# Substitutions in a nanobody designed against a bacterial restriction endonuclease

Target, a bacterial restriction endonuclease: MKKEWDKTQDWFWEGNIQEKIANYMEITEGFKVTEKANTESKKQGPDIKGEKDGKYRIVAIKGYPSDKYTANFPGGKKGEKKRTNPNTQARHWFSEALVEILLRKCSDPNIEIALGFPYFKVYENLVERITWLRSKVGISCYFVKEAGEVIYLHSD

Starting nanobody, numbered sequentially along the chain: QVQLVESGGGLVQAGGSLRLACIASGRTRGVEVMAWFRQAPGKEREFVAAIKVAFGTTYYGESVKGRFTISRDNAKNTVYLQMNRLKPEDTAVYFCAAKRSLDTRNLSPSTFAFWGQGTQVTVSS

The predicted pose of the binder on its target:
Amino acid sequence: MKKEWDKTQDWFWEGNIQEKIANYMEITEGFKVTEKANTESKKQGPDIKGEKDGKYRIVAIKGYPSDKYTANFPGGKKGEKKRTNPNTQARHWFSEALVEILLRKCSDPNIEIALGFPYFKVYENLVERITWLRSKVGISCYFVKEAGEVIYLHSD
Amino acid sequence: QVQLVESGGGLVQAGGSLRLACIASGRTRGVEVMAWFRQAPGKEREFVAAIKVAFGTTYYGESVKGRFTISRDNAKNTVYLQMNRLKPEDTAVYFCAAKRSLDTRNLSPSTFAFWGQGTQVTVSS
Repeated sequence: MKKEWDKTQDWFWEGNIQEKIANYMEITEGFKVTEKANTESKKQGPDIKGEKDGKYRIVAIKGYPSDKYTANFPGGKKGEKKRTNPNTQARHWFSEALVEILLRKCSDPNIEIALGFPYFKVYENLVERITWLRSKVGISCYFVKEAGEVIYLHSD
Repeated sequence: QVQLVESGGGLVQAGGSLRLACIASGRTRGVEVMAWFRQAPGKEREFVAAIKVAFGTTYYGESVKGRFTISRDNAKNTVYLQMNRLKPEDTAVYFCAAKRSLDTRNLSPSTFAFWGQGTQVTVSS
């Protein structure tokens, strides 16, 4: 029997990206991950919080929008290919993640802040366009490739 | 301080190939773009190729597109320029350059903070 498509099966779904980044933080970077957001709760706030050597890092994470409907809609059924360009939604998600970490930094200036995304050109380009901001504020970035490799961009 | 050292230059016949290497050392953390430039006698430095070192994304000058390939070995902090189908007009000193900015919308020499001393490539007819 064929399994019905579900968004959690996409490598770029936010929950899968969160898992890869949290594992990289623990195994490669030596953080103790103390908080991970429930991807179903829809609460605002950082997706990951970790601690290392008395310092905290928060990571705001977004996936990449599916090119398939995630639920039944009048214009299409779950699993059907959308007609719209997902990059429009990805840009909005990038903006949400960026605002989230900036507001958190304002509330607690001593934390480290980072963004996390699946590797897509739209996110690479947006991260490139905020290079000055990343340097001045101290914003690092995680990118997760389809095969699971995690790329880390330092803030400085 | 980032130090860049080029190697692999030399004399080659037209139609031949060379592979240049650029080894980065020192405070290489945060270097985001590495590039090759070249300068022929009496001319300004010309953009040849660039790579976003973390992503592998590449950019090429129009005169070398399709003939040259830039690549990176992350473990060695090394960037390569594979030059194929060389022409006499490719004769120049080739420089490795680097910057901490990810911005590739301006790849003029003035946007690069770190430079190697250059390696001579001479293509004879």

All structures and binding outcomes here come from computational prediction, and none has been measured in an experiment.

1. The first mutant is G30R/D103S. The nanobody's G30, in CDR1, has no steady contact with the target, while its D103, in CDR3, sits near another negative charge, the target's helical residue E128. Predicted binding is improved over the starting design, and this mutant becomes the current lead. R30 hydrogen-bonds to target S135 and the backbone of S155 and lies against the H154 to D156 loop, although it also approaches the positive target R134. S103 only grazes target E128 and T131. The added reach at position 30 and the relief of repulsion at 103 are both plausible causes, and their shares cannot be separated.

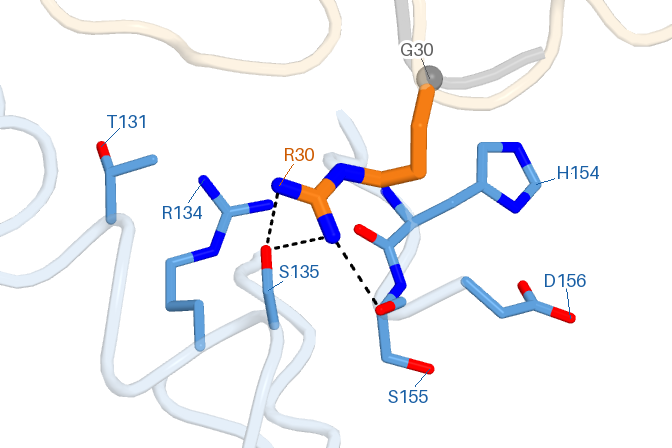
G30R is shown with the old residue in gray, the new side chain in orange, and target T131, R134, S135 and H154 to D156 in blue. The close-ups each come from a single predicted structure, whose polar contacts are dashed; the text counts only contacts that most of the models share.

2. A54Y replaces a CDR2 alanine that only brushes I151 and L153 on a target strand. Predicted affinity rises, and Y54 joins the current lead. The tyrosine rests against target L153, probably covering hydrophobic surface that a methyl group can hardly reach. The gain comes even though the nanobody's R29 loses a hydrogen bond to target H154 and R30 loses its packing there.

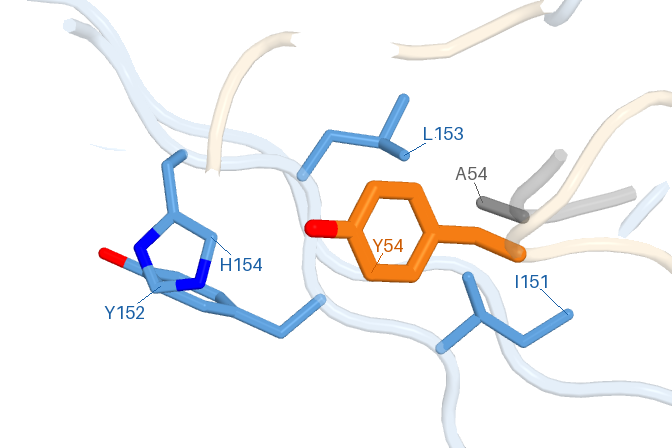
A54Y is shown beside target I151, Y152, L153 and H154.

3. R29S/S103D alters CDR1 and CDR3. In the current lead, R29 lies against target H154 and forms a salt bridge with D156, while S103 now packs against target E128 and hydrogen-bonds to it. The mutant ranks far worse. S29 scarcely reaches H154, and D103 touches target T131 but puts a negative charge back beside E128. The nanobody's R30 also trades its hydrogen bonds to target S135 and S155 for interactions with H154 and D156. Losing the arginine and restoring the repulsion may both contribute.

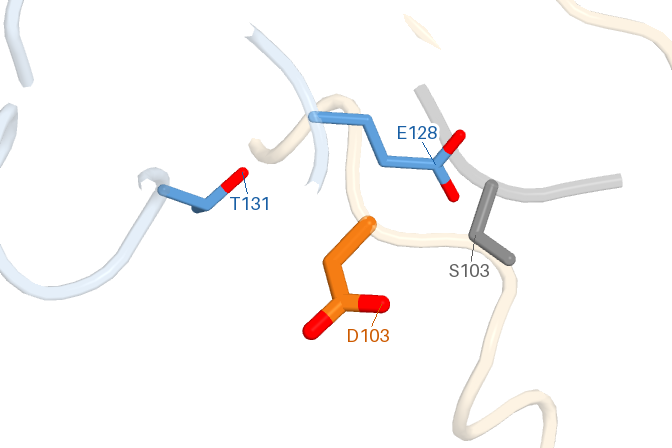
S103D is shown with target E128 and T131.

4. R29T/S103F changes the same positions, replacing the arginine that meets target H154 and D156 and the serine that bonds to target E128. Predicted binding is greatly reduced. The nanobody cannot be placed reliably on the target, so there are no new contacts to interpret. Threonine lacks arginine's length and charge, and a phenyl ring is bulky and offers no hydrogen bond donor, so either substitution could be responsible.

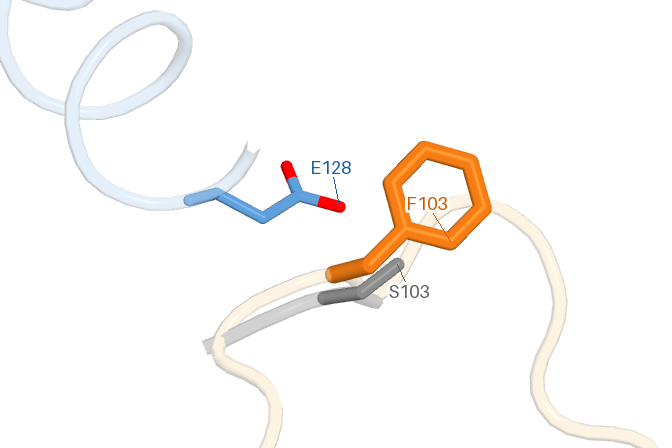
S103F is laid onto the earlier design's pose, next to target E128.

5. T111E adds a negative charge at a CDR3 position that makes no lasting contact with the target. Predicted binding is essentially unchanged, and the current lead keeps T111. The glutamate finds no steady partner either, which probably explains why the substitution matters so little.

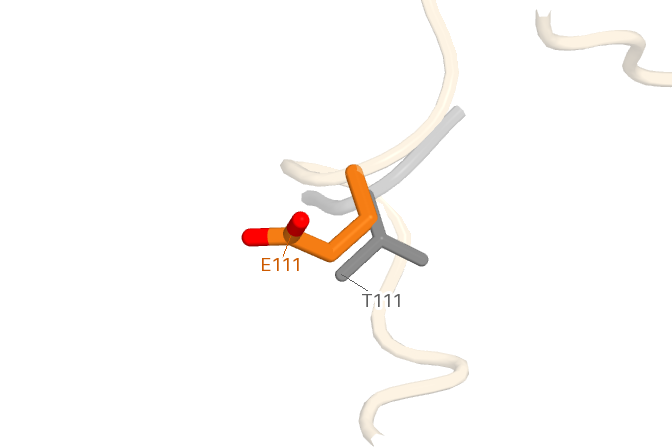
T111E is shown with no target residue close enough to draw.

6. R100P/S103G makes two substitutions in CDR3, where R100 lightly touches target T131 and D156 and S103 hydrogen-bonds to target E128. The pair is predicted to impair binding and is not kept. P100 retains only a faint contact with T131, and G103, with no side chain, does little more than brush E128. The lost contact may explain the result. So may a change in loop shape, since proline restricts a backbone and glycine loosens it.

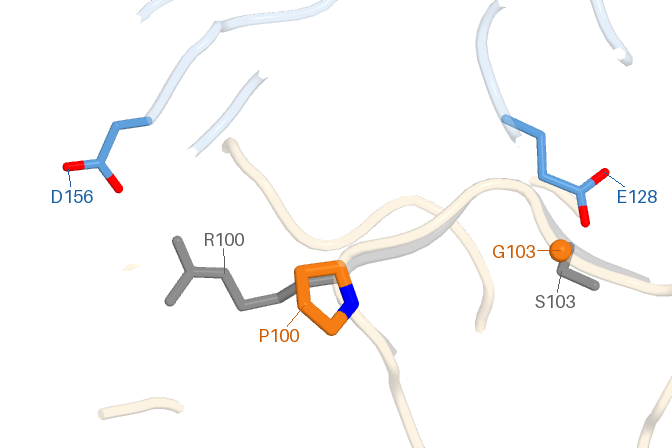
S103G and R100P are shown with target E128 and D156.

7. R30T/R105L replaces two arginines. R30 hydrogen-bonds to target S135 and the S155 backbone and lies against R134 and D156, while R105, in CDR3, forms a salt bridge with target E128. Predicted affinity falls sharply. T30 keeps only the packing against D156, and L105 hardly reaches E128. The nanobody's S103 also loses its hydrogen bond to E128, although its K52 and T104 pick up interactions with that glutamate. These apparently do not make up for the long, charged side chains, but the loss cannot be assigned to either arginine alone.

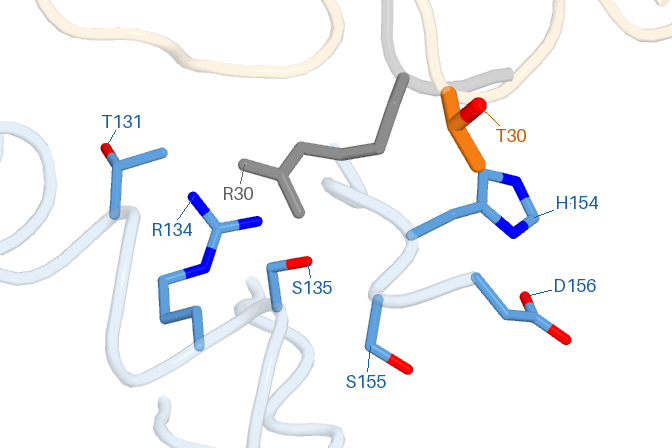
R30T is shown among target T131, R134, S135, H154, S155 and D156.

8. In F55L/S101Q, the first substitution affects a CDR2 phenylalanine that sits against a hydrophobic patch formed by target Y119, F143, I151 and L153. The second affects a CDR3 serine that skims target E128 and T131. This mutant ranks far worse than the current lead. L55 still meets most of the patch and adds contact with target E124 and a backbone hydrogen bond to K145, but it loses L153. Q101 has no steady contact. A broad aromatic ring probably fits the patch better than leucine does, though the glutamine may carry a cost too.

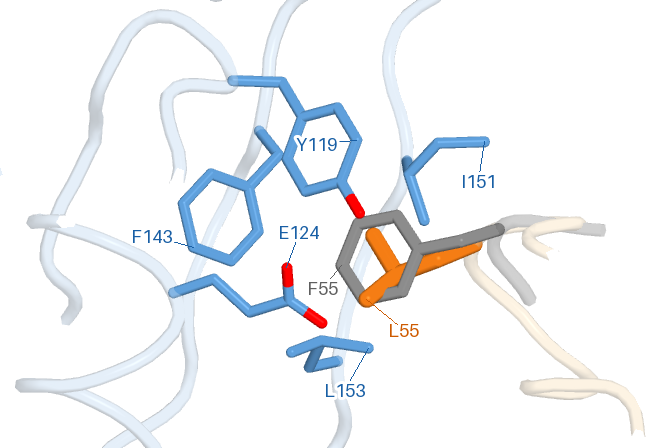
F55L is shown with target Y119, E124, F143, I151 and L153.

9. Y54L exchanges the tyrosine resting on target L153 for a branched aliphatic side chain. Predicted binding is reduced, so Y54 stays. The leucine settles against target I151 instead. Single substitutions have now favored tyrosine over both alanine and leucine, which suggests that hydrophobicity alone is not enough and that the ring's shape or its reach toward L153 matters.

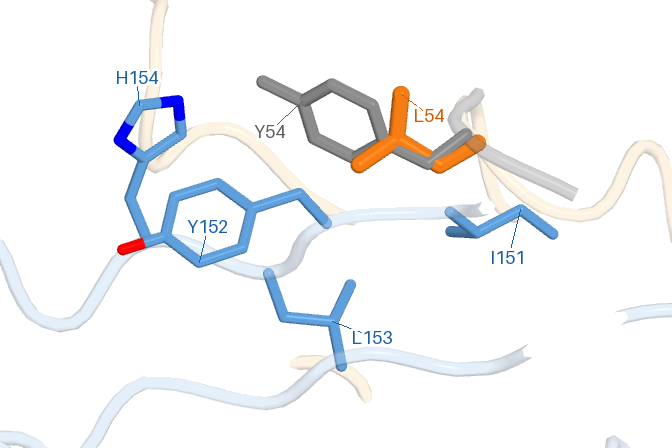
Y54L is shown beside target I151, Y152, L153 and H154.

10. R29D/F55H reverses the charge of the residue paired with target D156 and substitutes histidine for the phenylalanine on the hydrophobic patch. Predicted affinity falls steeply. No trustworthy arrangement of the complex emerges, so any explanation rests on chemistry alone. An aspartate could repel D156, and the smaller, more polar histidine ring may be a poor match for a nonpolar surface.

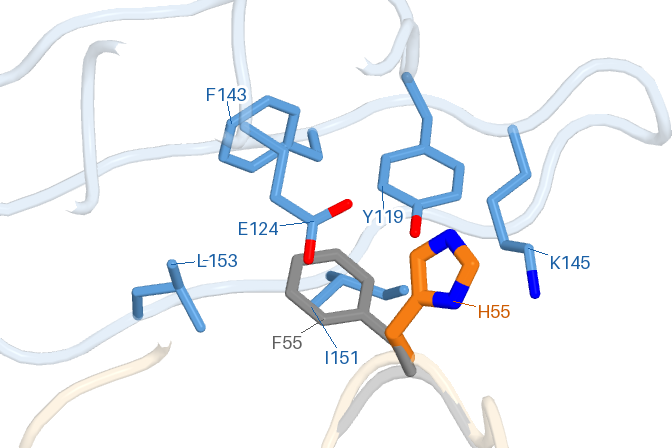
F55H is laid onto the earlier design's pose, with target Y119, E124, F143, K145, I151 and L153.

11. S101N/S103H enlarges two CDR3 serines, the first in light contact with target E128 and T131 and the second hydrogen-bonded to E128. Predicted binding is strongly reduced. Yet N101 packs against T131, and H103 both packs against E128 and forms hydrogen bonds with it. The contacts do not explain this result, a reminder that a busier interface need not rank better.

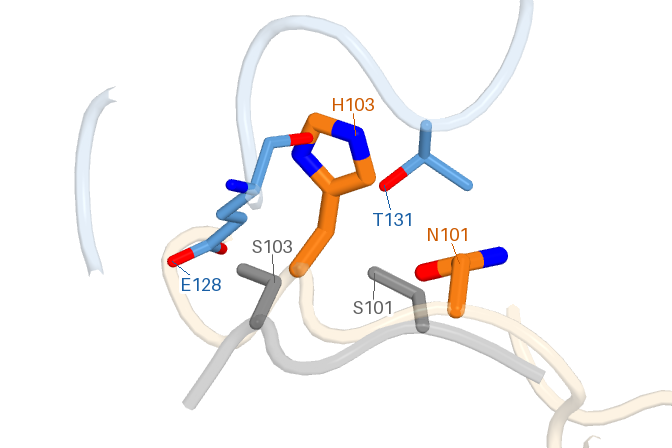
S103H and S101N are shown with target E128 and T131.

12. R29K/K52Y keeps a positive charge at the position that meets target H154 and D156, and replaces the CDR2 lysine that forms a salt bridge with target E124. The mutant ranks far worse. Its placement on the target is too uncertain for contacts to be read. Tyrosine cannot supply the charge that pairs with E124, and lysine lacks arginine's flat guanidinium group, so either change, or both, may be to blame.

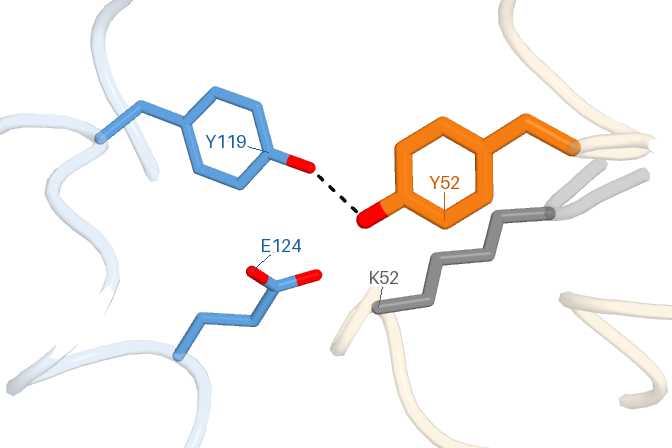
K52Y is shown with target Y119 and E124.

13. R29L/Y54A puts leucine in place of the arginine at target H154 and D156, and returns the tyrosine on target L153 to its original alanine. Together they are predicted to impair binding severely. L29 only grazes H154, A54 makes faint contact with target I151 and L153, and the nanobody's R30 loses its hydrogen bonds to target S135 and S155. Mutant 2 suggests that removing the tyrosine accounts for some of the drop. R30 loses the same bonds in mutant 3, so R29 may also help to position its neighbor.

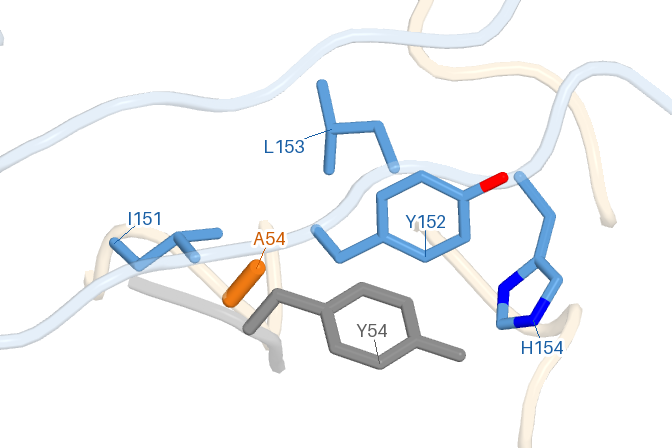
Y54A is shown beside target I151, Y152, L153 and H154.

14. L102N swaps a CDR3 leucine that lies against target E128 for a polar residue of similar size. Predicted affinity falls a long way, even though N102 gains a hydrogen bond to target E124. Here the substitution is isolated, so the loss can be traced to it. Leucine probably covers the nonpolar stem of the E128 side chain, while asparagine must give up favorable interactions with water to make its new bond.

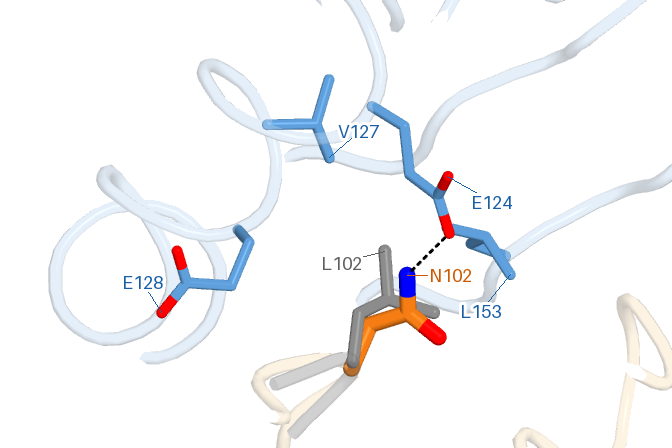
L102N is shown with target E124, V127, E128 and L153.

15. S103N/A113D changes the serine that packs against and hydrogen-bonds to target E128, along with a CDR3 alanine that has no steady target contact. Predicted binding is improved, and both substitutions enter the current lead. N103 rests against E128 without the serine's hydrogen bond, and D113 finds no regular partner on the target. These contacts offer no clear reason for the gain, and neither substitution can be credited alone.

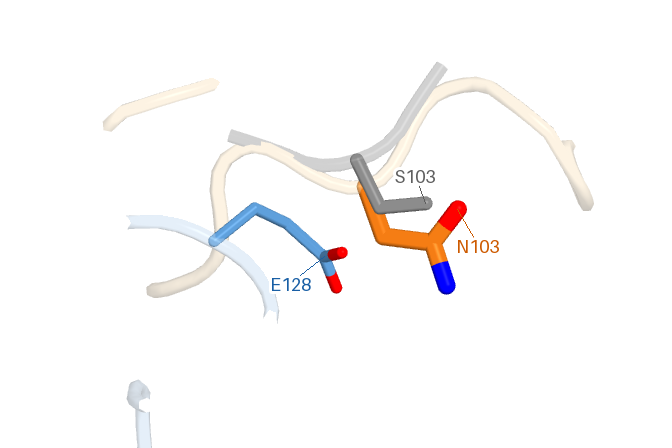
S103N is shown next to target E128.

Mutant 15 is the best design overall. It carries G30R/A54Y/D103N/A113D relative to the starting nanobody, ranks far better than that design, and has a confidently predicted interface.

Final sequence: QVQLVESGGGLVQAGGSLRLACIASGRTRRVEVMAWFRQAPGKEREFVAAIKVYFGTTYYGESVKGRFTISRDNAKNTVYLQMNRLKPEDTAVYFCAAKRSLNTRNLSPSTFDFWGQGTQVTVSS

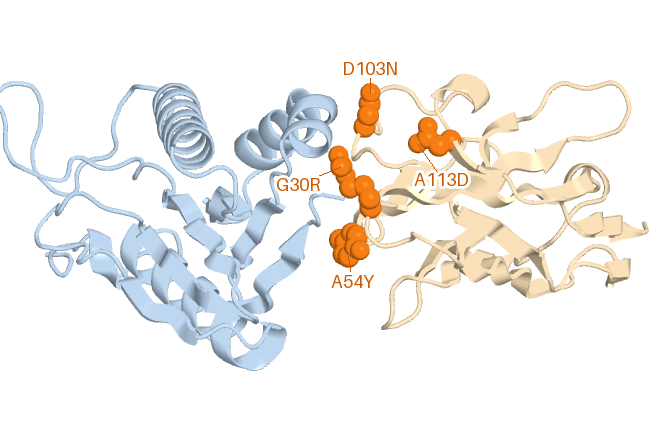
The whole final complex is shown with the target in pale blue, the nanobody in pale orange, and the side chains of G30R/A54Y/D103N/A113D as orange spheres.

The predictions favor a binder that matches three neighboring surfaces of this target. On the hydrophobic patch of target Y119, F143, I151 and L153, they favor aromatic side chains in CDR2: tyrosine at 54 and phenylalanine at 55, with K52 nearby to pair with target E124. The preference at 54 rests on single substitutions, whereas those at 52 and 55 are inferred from paired ones.

Around target R134, S135 and the H154 to D156 loop, they favor long hydrogen bond donors in CDR1, namely arginines at 29 and 30. Every mutant lacking either one after mutant 1 ranks far worse, although each also carries a second substitution. The nanobody's E32 forms a salt bridge with target R134 in both the starting and final designs, but is never varied.

Along the target helix at E128, they favor a hydrophobic leucine at 102, a positive arginine at 105, and a small, neutral, polar residue such as asparagine or serine at 103. Only the preference at 102 is isolated. Mutants that put aspartate, glycine or a ring at 103 all rank worse, as do those that enlarge S101 or put proline at 100, always alongside another change. On this evidence, a designer should avoid placing an acid beside target E128, shrinking the CDR2 aromatics, replacing the interface arginines, or trading the packing of L102 for a hydrogen bond.